# Designing a minibinder against Finegoldia Prp

A tyrosine, with its broad ring and hydrogen-bonding tip, stands out in the mostly helical site on our target, the ribosomal processing cysteine protease Prp from Finegoldia. A 67-residue minibinder lays two helices across this site.

Target sequence: MVTVDIFRKDGKIVKVKSTGHADHGSYGNDVVCSAISVYLINTVNTFTEILKLDSDKLKFHFESGDASFEINYDLLNETEMIQVDILMKSLVFALESIRNENIKHLKINYREV

Starting binder: GRPPQISEEIAREVQKLMERVNPKEVEKLEDAADSDDDEDEKEITRELLEGYFALQEKALEQFMEAQ

The two are predicted to dock like this:
Amino acid sequence: MVTVDIFRKDGKIVKVKSTGHADHGSYGNDVVCSAISVYLINTVNTFTEILKLDSDKLKFHFESGDASFEINYDLLNETEMIQVDILMKSLVFALESIRNENIKHLKINYREV
Amino acid sequence: GRPPQISEEIAREVQKLMERVNPKEVEKLEDAADSDDDEDEKEITRELLEGYFALQEKALEQFMEAQ
């Protein structure tokens, strides 16, 4: 079971954390874990390569068992806030779509901070 | 490189999953803008998602290299 925690503050997603990738070695879990990782990596790559967010605005950590990233909205300009919001919504919809096809392999928690 | 058949098969299955999920992402985000006042946001969304999807193969390659 992979667990994704989505952290919201004031209606904005500020952090996404994925855990439990190392706990399942079955083929179906490996595909789901890999898909989640690729979507998280691509979201972070879009932040760095297209939005050009620097390390003060974006923190991230990717390991074989755990992945996370966090946005500091206080440092974003208005354009960056709009772009980050769009990408966060896209990511959450993708994760929910994966869960709906793989309900035994992915759990999504929504947390208010 | 990672040689095992499992890694290559996983990559193919992830690509198939992304092909099912990605069009639904675009449709959902565009449908969420349900008024004429959101047309500028729709254009920003399209351009941003085009860049996001253009990067997906690189993200998959990064993940596979880290395995």

All structures and binding outcomes here are computed, with no laboratory measurements behind them. A script picks the changes, and each candidate is built from and compared with the incumbent, the best design so far. Changes always refer to binder residues.

1. What happens with M18L and L55S? Prediction: computed binding goes down sharply. On binder helix 1, L18 keeps methionine's contact with target Y39. On helix 2, L55 lies against target N45, T46, E49 and I50, whereas serine only grazes N42 and T46. Binder K58 also loses its salt bridge to target E49, and binder L48 its contact with target I86. Serine may be too small here. The starting design stays, as it does whenever a candidate ranks below it.

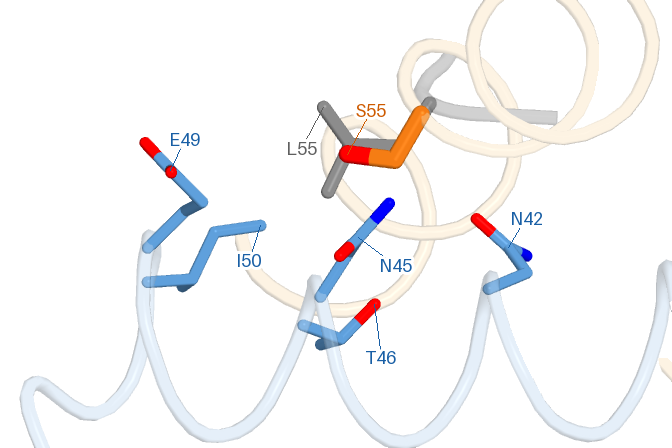
L55S is shown with the old side chain in gray, the new one in orange, and target N42, N45, T46, E49 and I50 in blue. In every panel, a dashed line is a polar contact in that particular model; only those that persist from model to model count as bonds in the text.

2. How do I10T and G51Y fare? Prediction: the candidate ranks far lower and cannot be placed reliably on the target. Threonine makes a hydrophobic contact with target V31 more polar. Binder G51 just brushes target I50, and a tyrosine may not fit where glycine does.

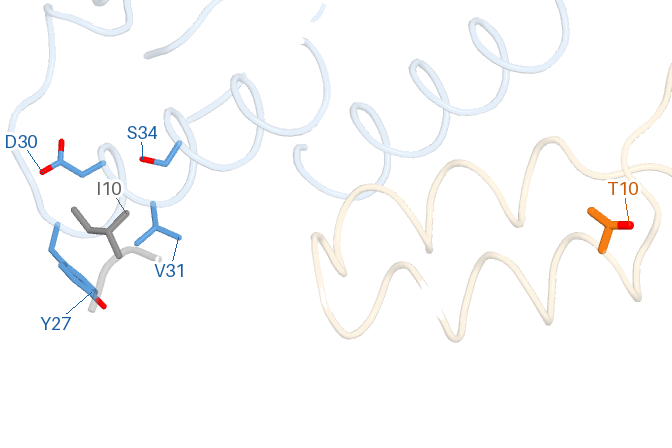
I10T is overlaid on the incumbent's pose near target Y27, D30, V31 and S34.

3. What do E25S and L55R do? Prediction: they are expected to hurt badly, and the binding geometry is uncertain. Binder E25 hydrogen-bonds to target S90 and rests against F93 and A94, a span serine may not cover. Arginine might seem a partner for target E49, but it replaces a leucine that also meets the hydrophobic I50.

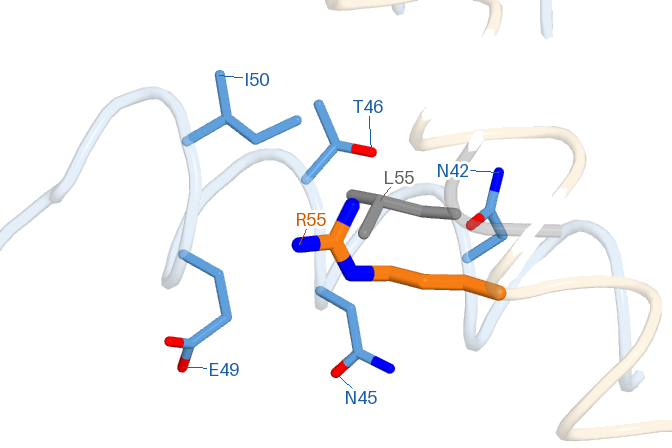
L55R appears beside target N42, N45, T46, E49 and I50.

4. Where do K24M and Q56T rank? Prediction: far lower. Methionine keeps lysine's contact with target F93, but the shorter T56 hardly reaches target N42, which glutamine sits against. That lost reach may matter, and new contacts from binder V14 and M18 to target V38 do not rescue the pair.

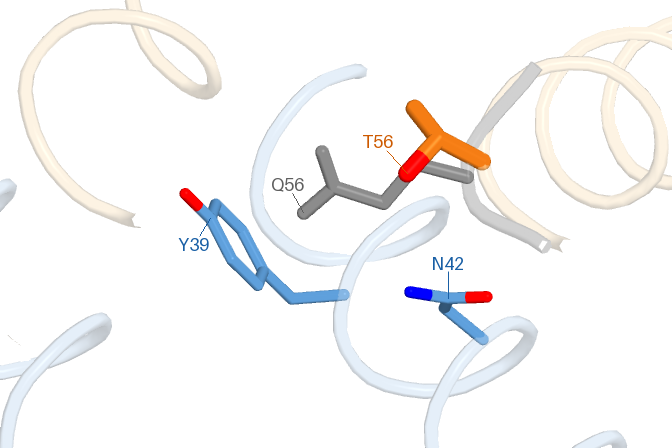
Q56T is drawn with target Y39 and N42.

5. What about L48Y with F63I? Prediction: computed binding falls steeply, leaving no dependable model of the complex. Binder L48 nestles against target Q83, I86 and L87, where tyrosine may be too bulky. Binder F63 covers target S34, S37, V38 and I41, and isoleucine offers less surface for that job.

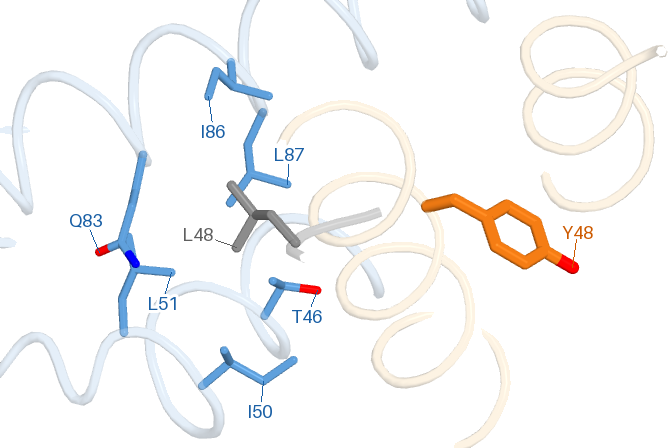
L48Y is laid onto the incumbent's pose among target residues including Q83, I86 and L87.

6. How does the complex respond to A59L and F63N? Prediction: the pair is predicted to destabilize it greatly. Binder position 59 shifts from target I41 and N42 to V38 and I41, while N63 holds none of the ring's contacts. Contacts with target Y39, A94 and T46 are also lost elsewhere. Trading a broad hydrophobic ring for a small amide is a plausible cause.

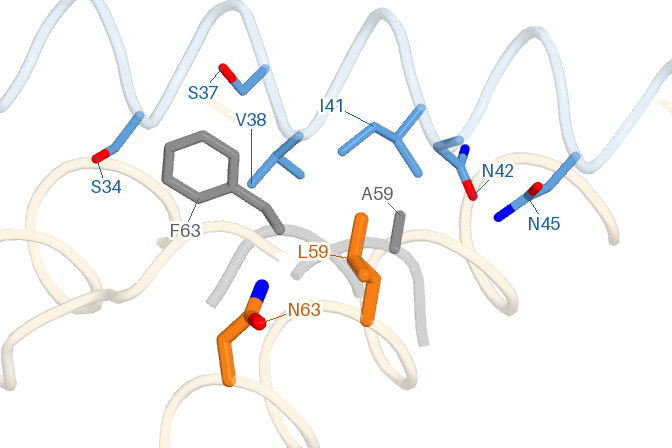
A59L and F63N are shown with target S34, S37, V38, I41, N42 and N45.

7. What follows from E9S and L29K? Prediction: the candidate ranks much lower, with its placement unresolved. Binder E9 only skims target Y27, but L29 leans on target K89 and S90. A lysine there would put one positive charge near another, which may be costly in a packed position.

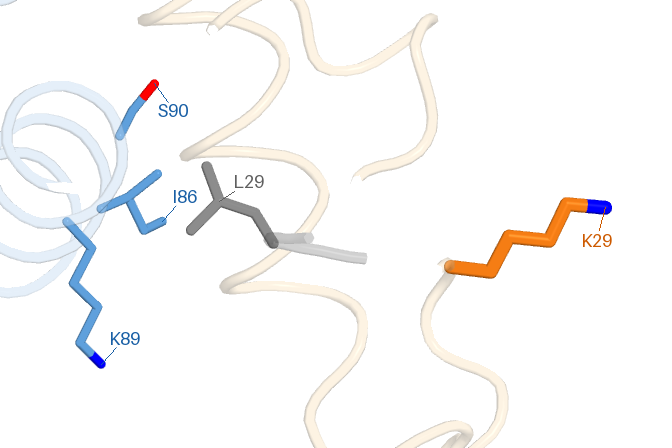
L29K is superimposed on the incumbent's pose beside target I86, K89 and S90.

8. What if E9R accompanies L55S? Prediction: computed binding drops a long way. No trustworthy structure shows what arginine does near target Y27. Serine again removes leucine's bulk beside target E49 and I50, and its presence in two poor candidates casts suspicion on it, though neither tests it alone.

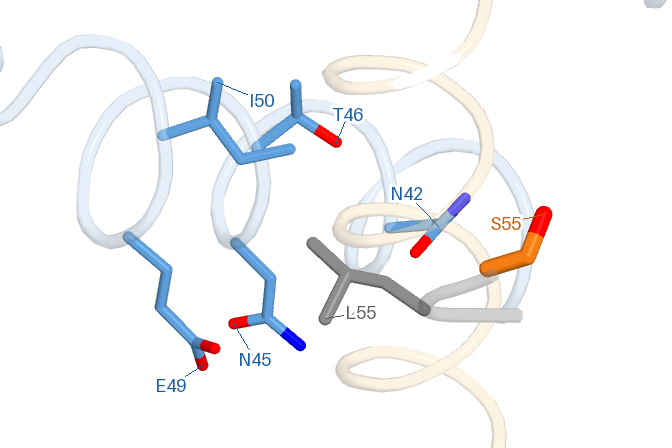
L55S is overlaid on the incumbent's pose with target N42, N45, T46, E49 and I50.

9. How do E13L and L60M compare with the incumbent? Prediction: they rank far lower, and no clear binding arrangement emerges. Binder E13 touches target V31, and binder L60 touches target V38. Both replacements look chemically reasonable beside valine, so the contacts do not explain this result.

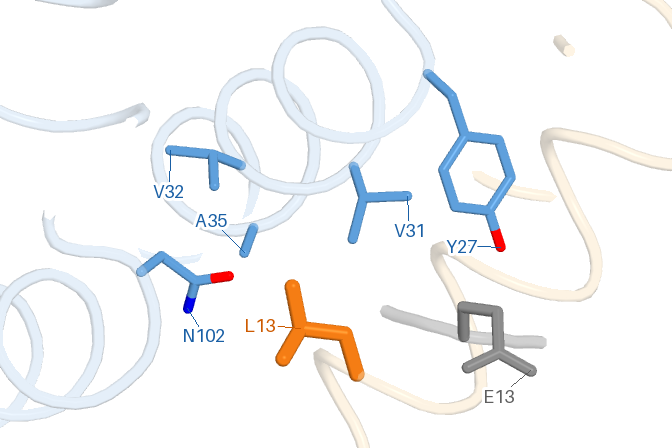
E13L appears with target Y27, V31, V32, A35 and N102.

10. What is the effect of E13R and F63I? Prediction: computed binding goes down, though less drastically than before. R13 keeps target V31 and adds packing and a hydrogen bond with Y27. I63 retains target S37, V38 and I41 but gives up S34, and binder Y52 loses target T46. These losses may outweigh the gains, which include extra helix 1 contacts with target V31 and V38.

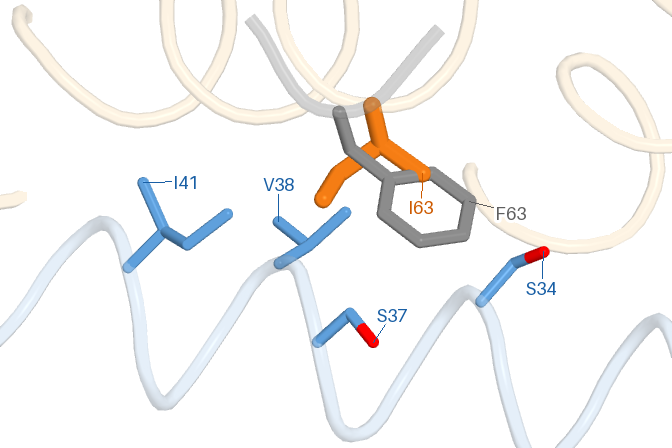
F63I is drawn against target S34, S37, V38 and I41.

11. What comes of L55F and L60I? Prediction: they are expected to hurt considerably. I60 still meets target V38. F55 keeps target E49 and I50 but leaves N45 and T46, and the salt bridge from binder K58 to E49 disappears. Both changes preserve hydrophobicity, which suggests that shape matters too.

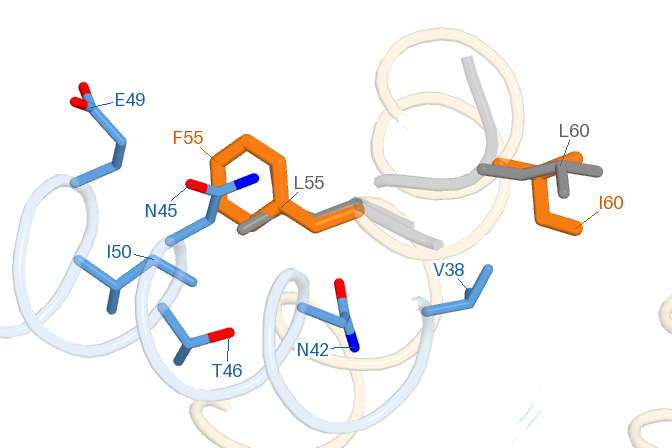
L55F and L60I are shown with target V38, N42, N45, T46, E49 and I50.

12. Where do N22D and T45F leave the design? Prediction: it ranks far lower, without a credible bound position. Binder N22 hydrogen-bonds to target Y39, and aspartate would add a charge while removing the amide's donor. Binder T45 sits against target I86, where there may be little room for a ring.

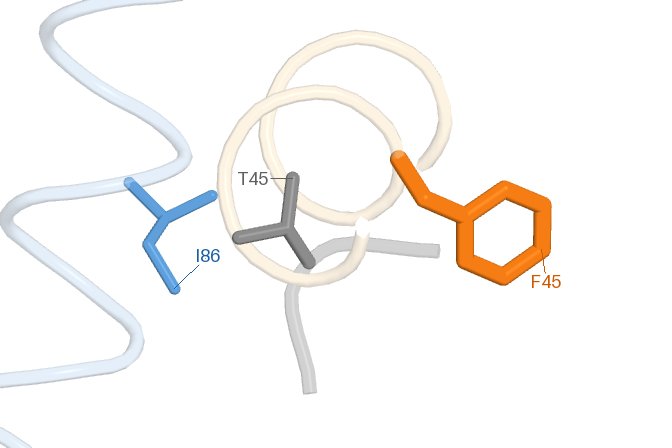
T45F is laid onto the incumbent's pose next to target I86.

13. How does V21A combine with F63R? Prediction: modelled binding is greatly reduced, and the new contacts cannot be read reliably. Binder V21 fits among target Y39, A94 and S97, a space alanine would probably underfill. Arginine puts a flexible, charged chain where phenylalanine covers the hydrophobic target residues V38 and I41.

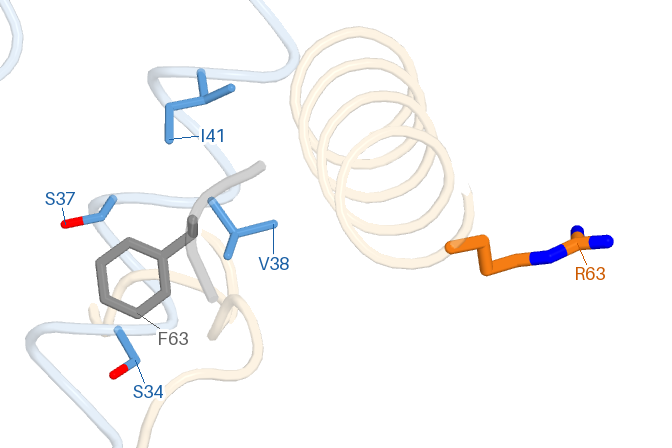
F63R is superimposed on the incumbent's pose by target S34, S37, V38 and I41.

14. What do two lysines, E41K and L55K, bring? Prediction: the complex is predicted to be strongly destabilized, with its geometry in doubt. Binder E41 has only a glancing contact with target I86. Losing the well-packed L55 seems the likelier problem, since small, aromatic and positively charged replacements have all appeared in poor candidates.

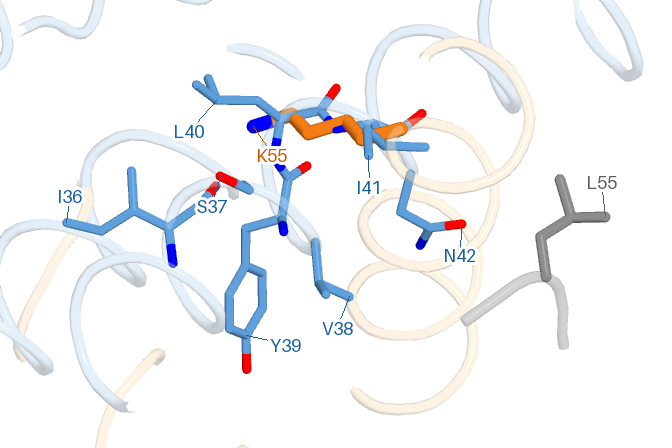
L55K is pictured with the target stretch from I36 to N42.

15. What happens with R2L and E25V? Prediction: computed binding goes up, and this candidate becomes the incumbent. Binder position 2, in a loop, has no lasting target contact before or after. V25 gives up glutamate's hydrogen bond to target S90 and lies against S90, F93 and A94. A compact hydrophobic side chain plausibly suits this largely nonpolar patch better than a charge, although R2L may contribute too.

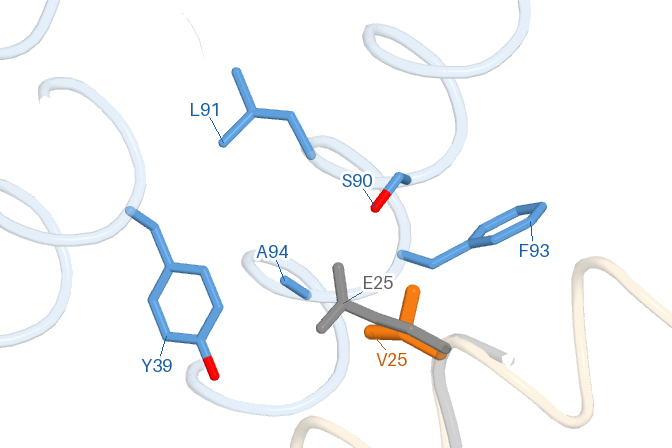
E25V is shown among target Y39, S90, L91, F93 and A94.

16. How do Q56N and K58R fare? Prediction: they rank far below the new incumbent and are dropped. Arginine preserves the salt bridge to target E49, but asparagine, one carbon shorter than glutamine, scarcely reaches target N42. Target F93 also trades a contact with binder L29 for one with K24. As with Q56T, insufficient reach is a reasonable suspect.

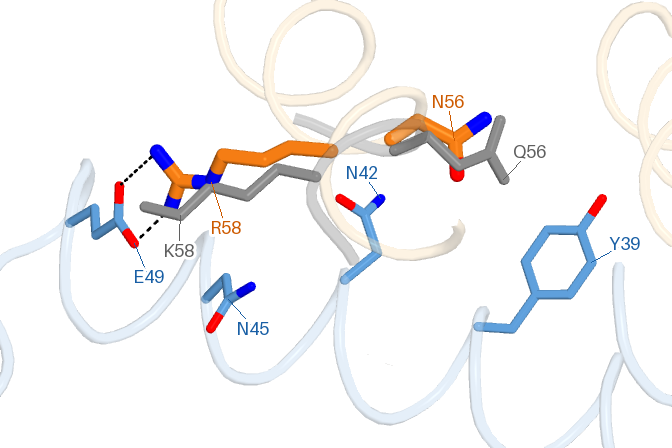
Q56N and K58R appear with target Y39, N42, N45 and E49.

17. What about K24S and L29R? Prediction: they are expected to hurt severely, yield no convincing placement and are not kept. In this incumbent, binder K24 forms a salt bridge with target E101, which serine cannot replace. Binder L29 rests on target S90 and F93, and arginine, like lysine earlier, may be unwelcome so near target K89.

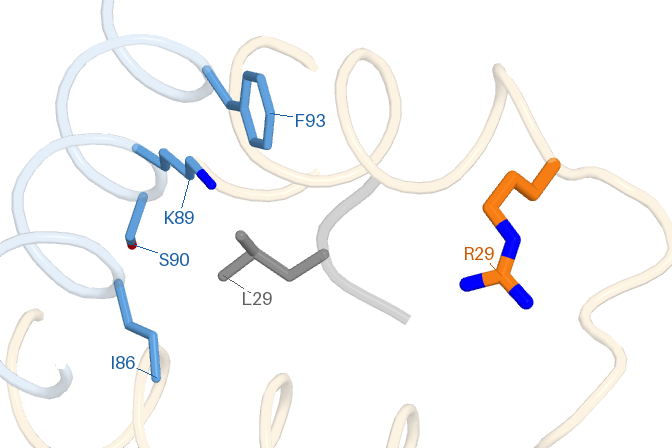
L29R is overlaid on the incumbent's pose near target I86, K89, S90 and F93.

18. What do D36K and Y52Q do? Prediction: modelled binding is improved, and both changes are kept. Q52 retains tyrosine's backbone hydrogen bond with target N42, exchanges packing against N42 and T43 for L87, and adds a hydrogen bond to S90. Binder Q56 gains a hydrogen bond to target N42, and binder L29 a contact with target K89. K36 brings a like charge near K89, where aspartate had no stable contact. That looks unfavorable, so the added hydrogen bonds are the likelier explanation, though neither change is tested alone.

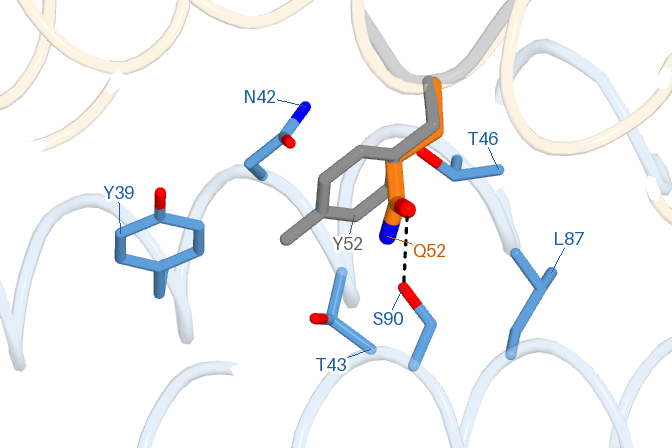
Y52Q is drawn with target Y39, N42, T43, T46, L87 and S90.

The best design carries R2L, E25V, D36K and Y52Q. It ranks far above the start in predicted binding, and its interface is modelled with confidence.

Final binder: GLPPQISEEIAREVQKLMERVNPKVVEKLEDAADSKDDEDEKEITRELLEGQFALQEKALEQFMEAQ

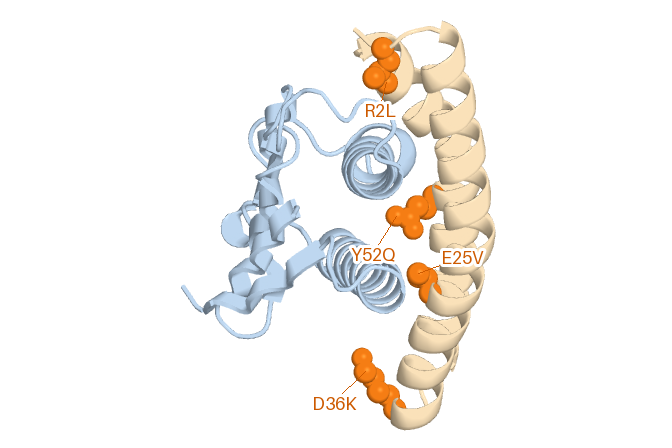
The whole final complex has the target in pale blue and the binder in pale orange, with side chains that differ from the start as orange spheres.

So what does this target want? Every candidate carries two changes, so the lessons for single positions are inferences. On binder helix 1, the predictions favor compact hydrophobic residues at V21, V25 and L29, facing the target surface formed by Y39, S90, F93 and A94. Binder N22 supplies a hydrogen bond to Y39, while R20 and K24 offer positive charges to target E101.

On helix 2, they favor leucine at 48 against target I86 and L87, leucine at 55 against target E49 and I50, and phenylalanine at 63 over target S34, S37, V38 and I41. The polar middle of the site suits glutamines at binder positions 52 and 56, which together hydrogen-bond to target N42 and S90. Binder K58 completes a salt bridge with target E49.

The predictions argue against replacing binder L55 or F63, shortening Q56, or putting a positive charge at position 29. Even conservative swaps deserve caution, because this site appears to care about side-chain length and shape as well as polarity.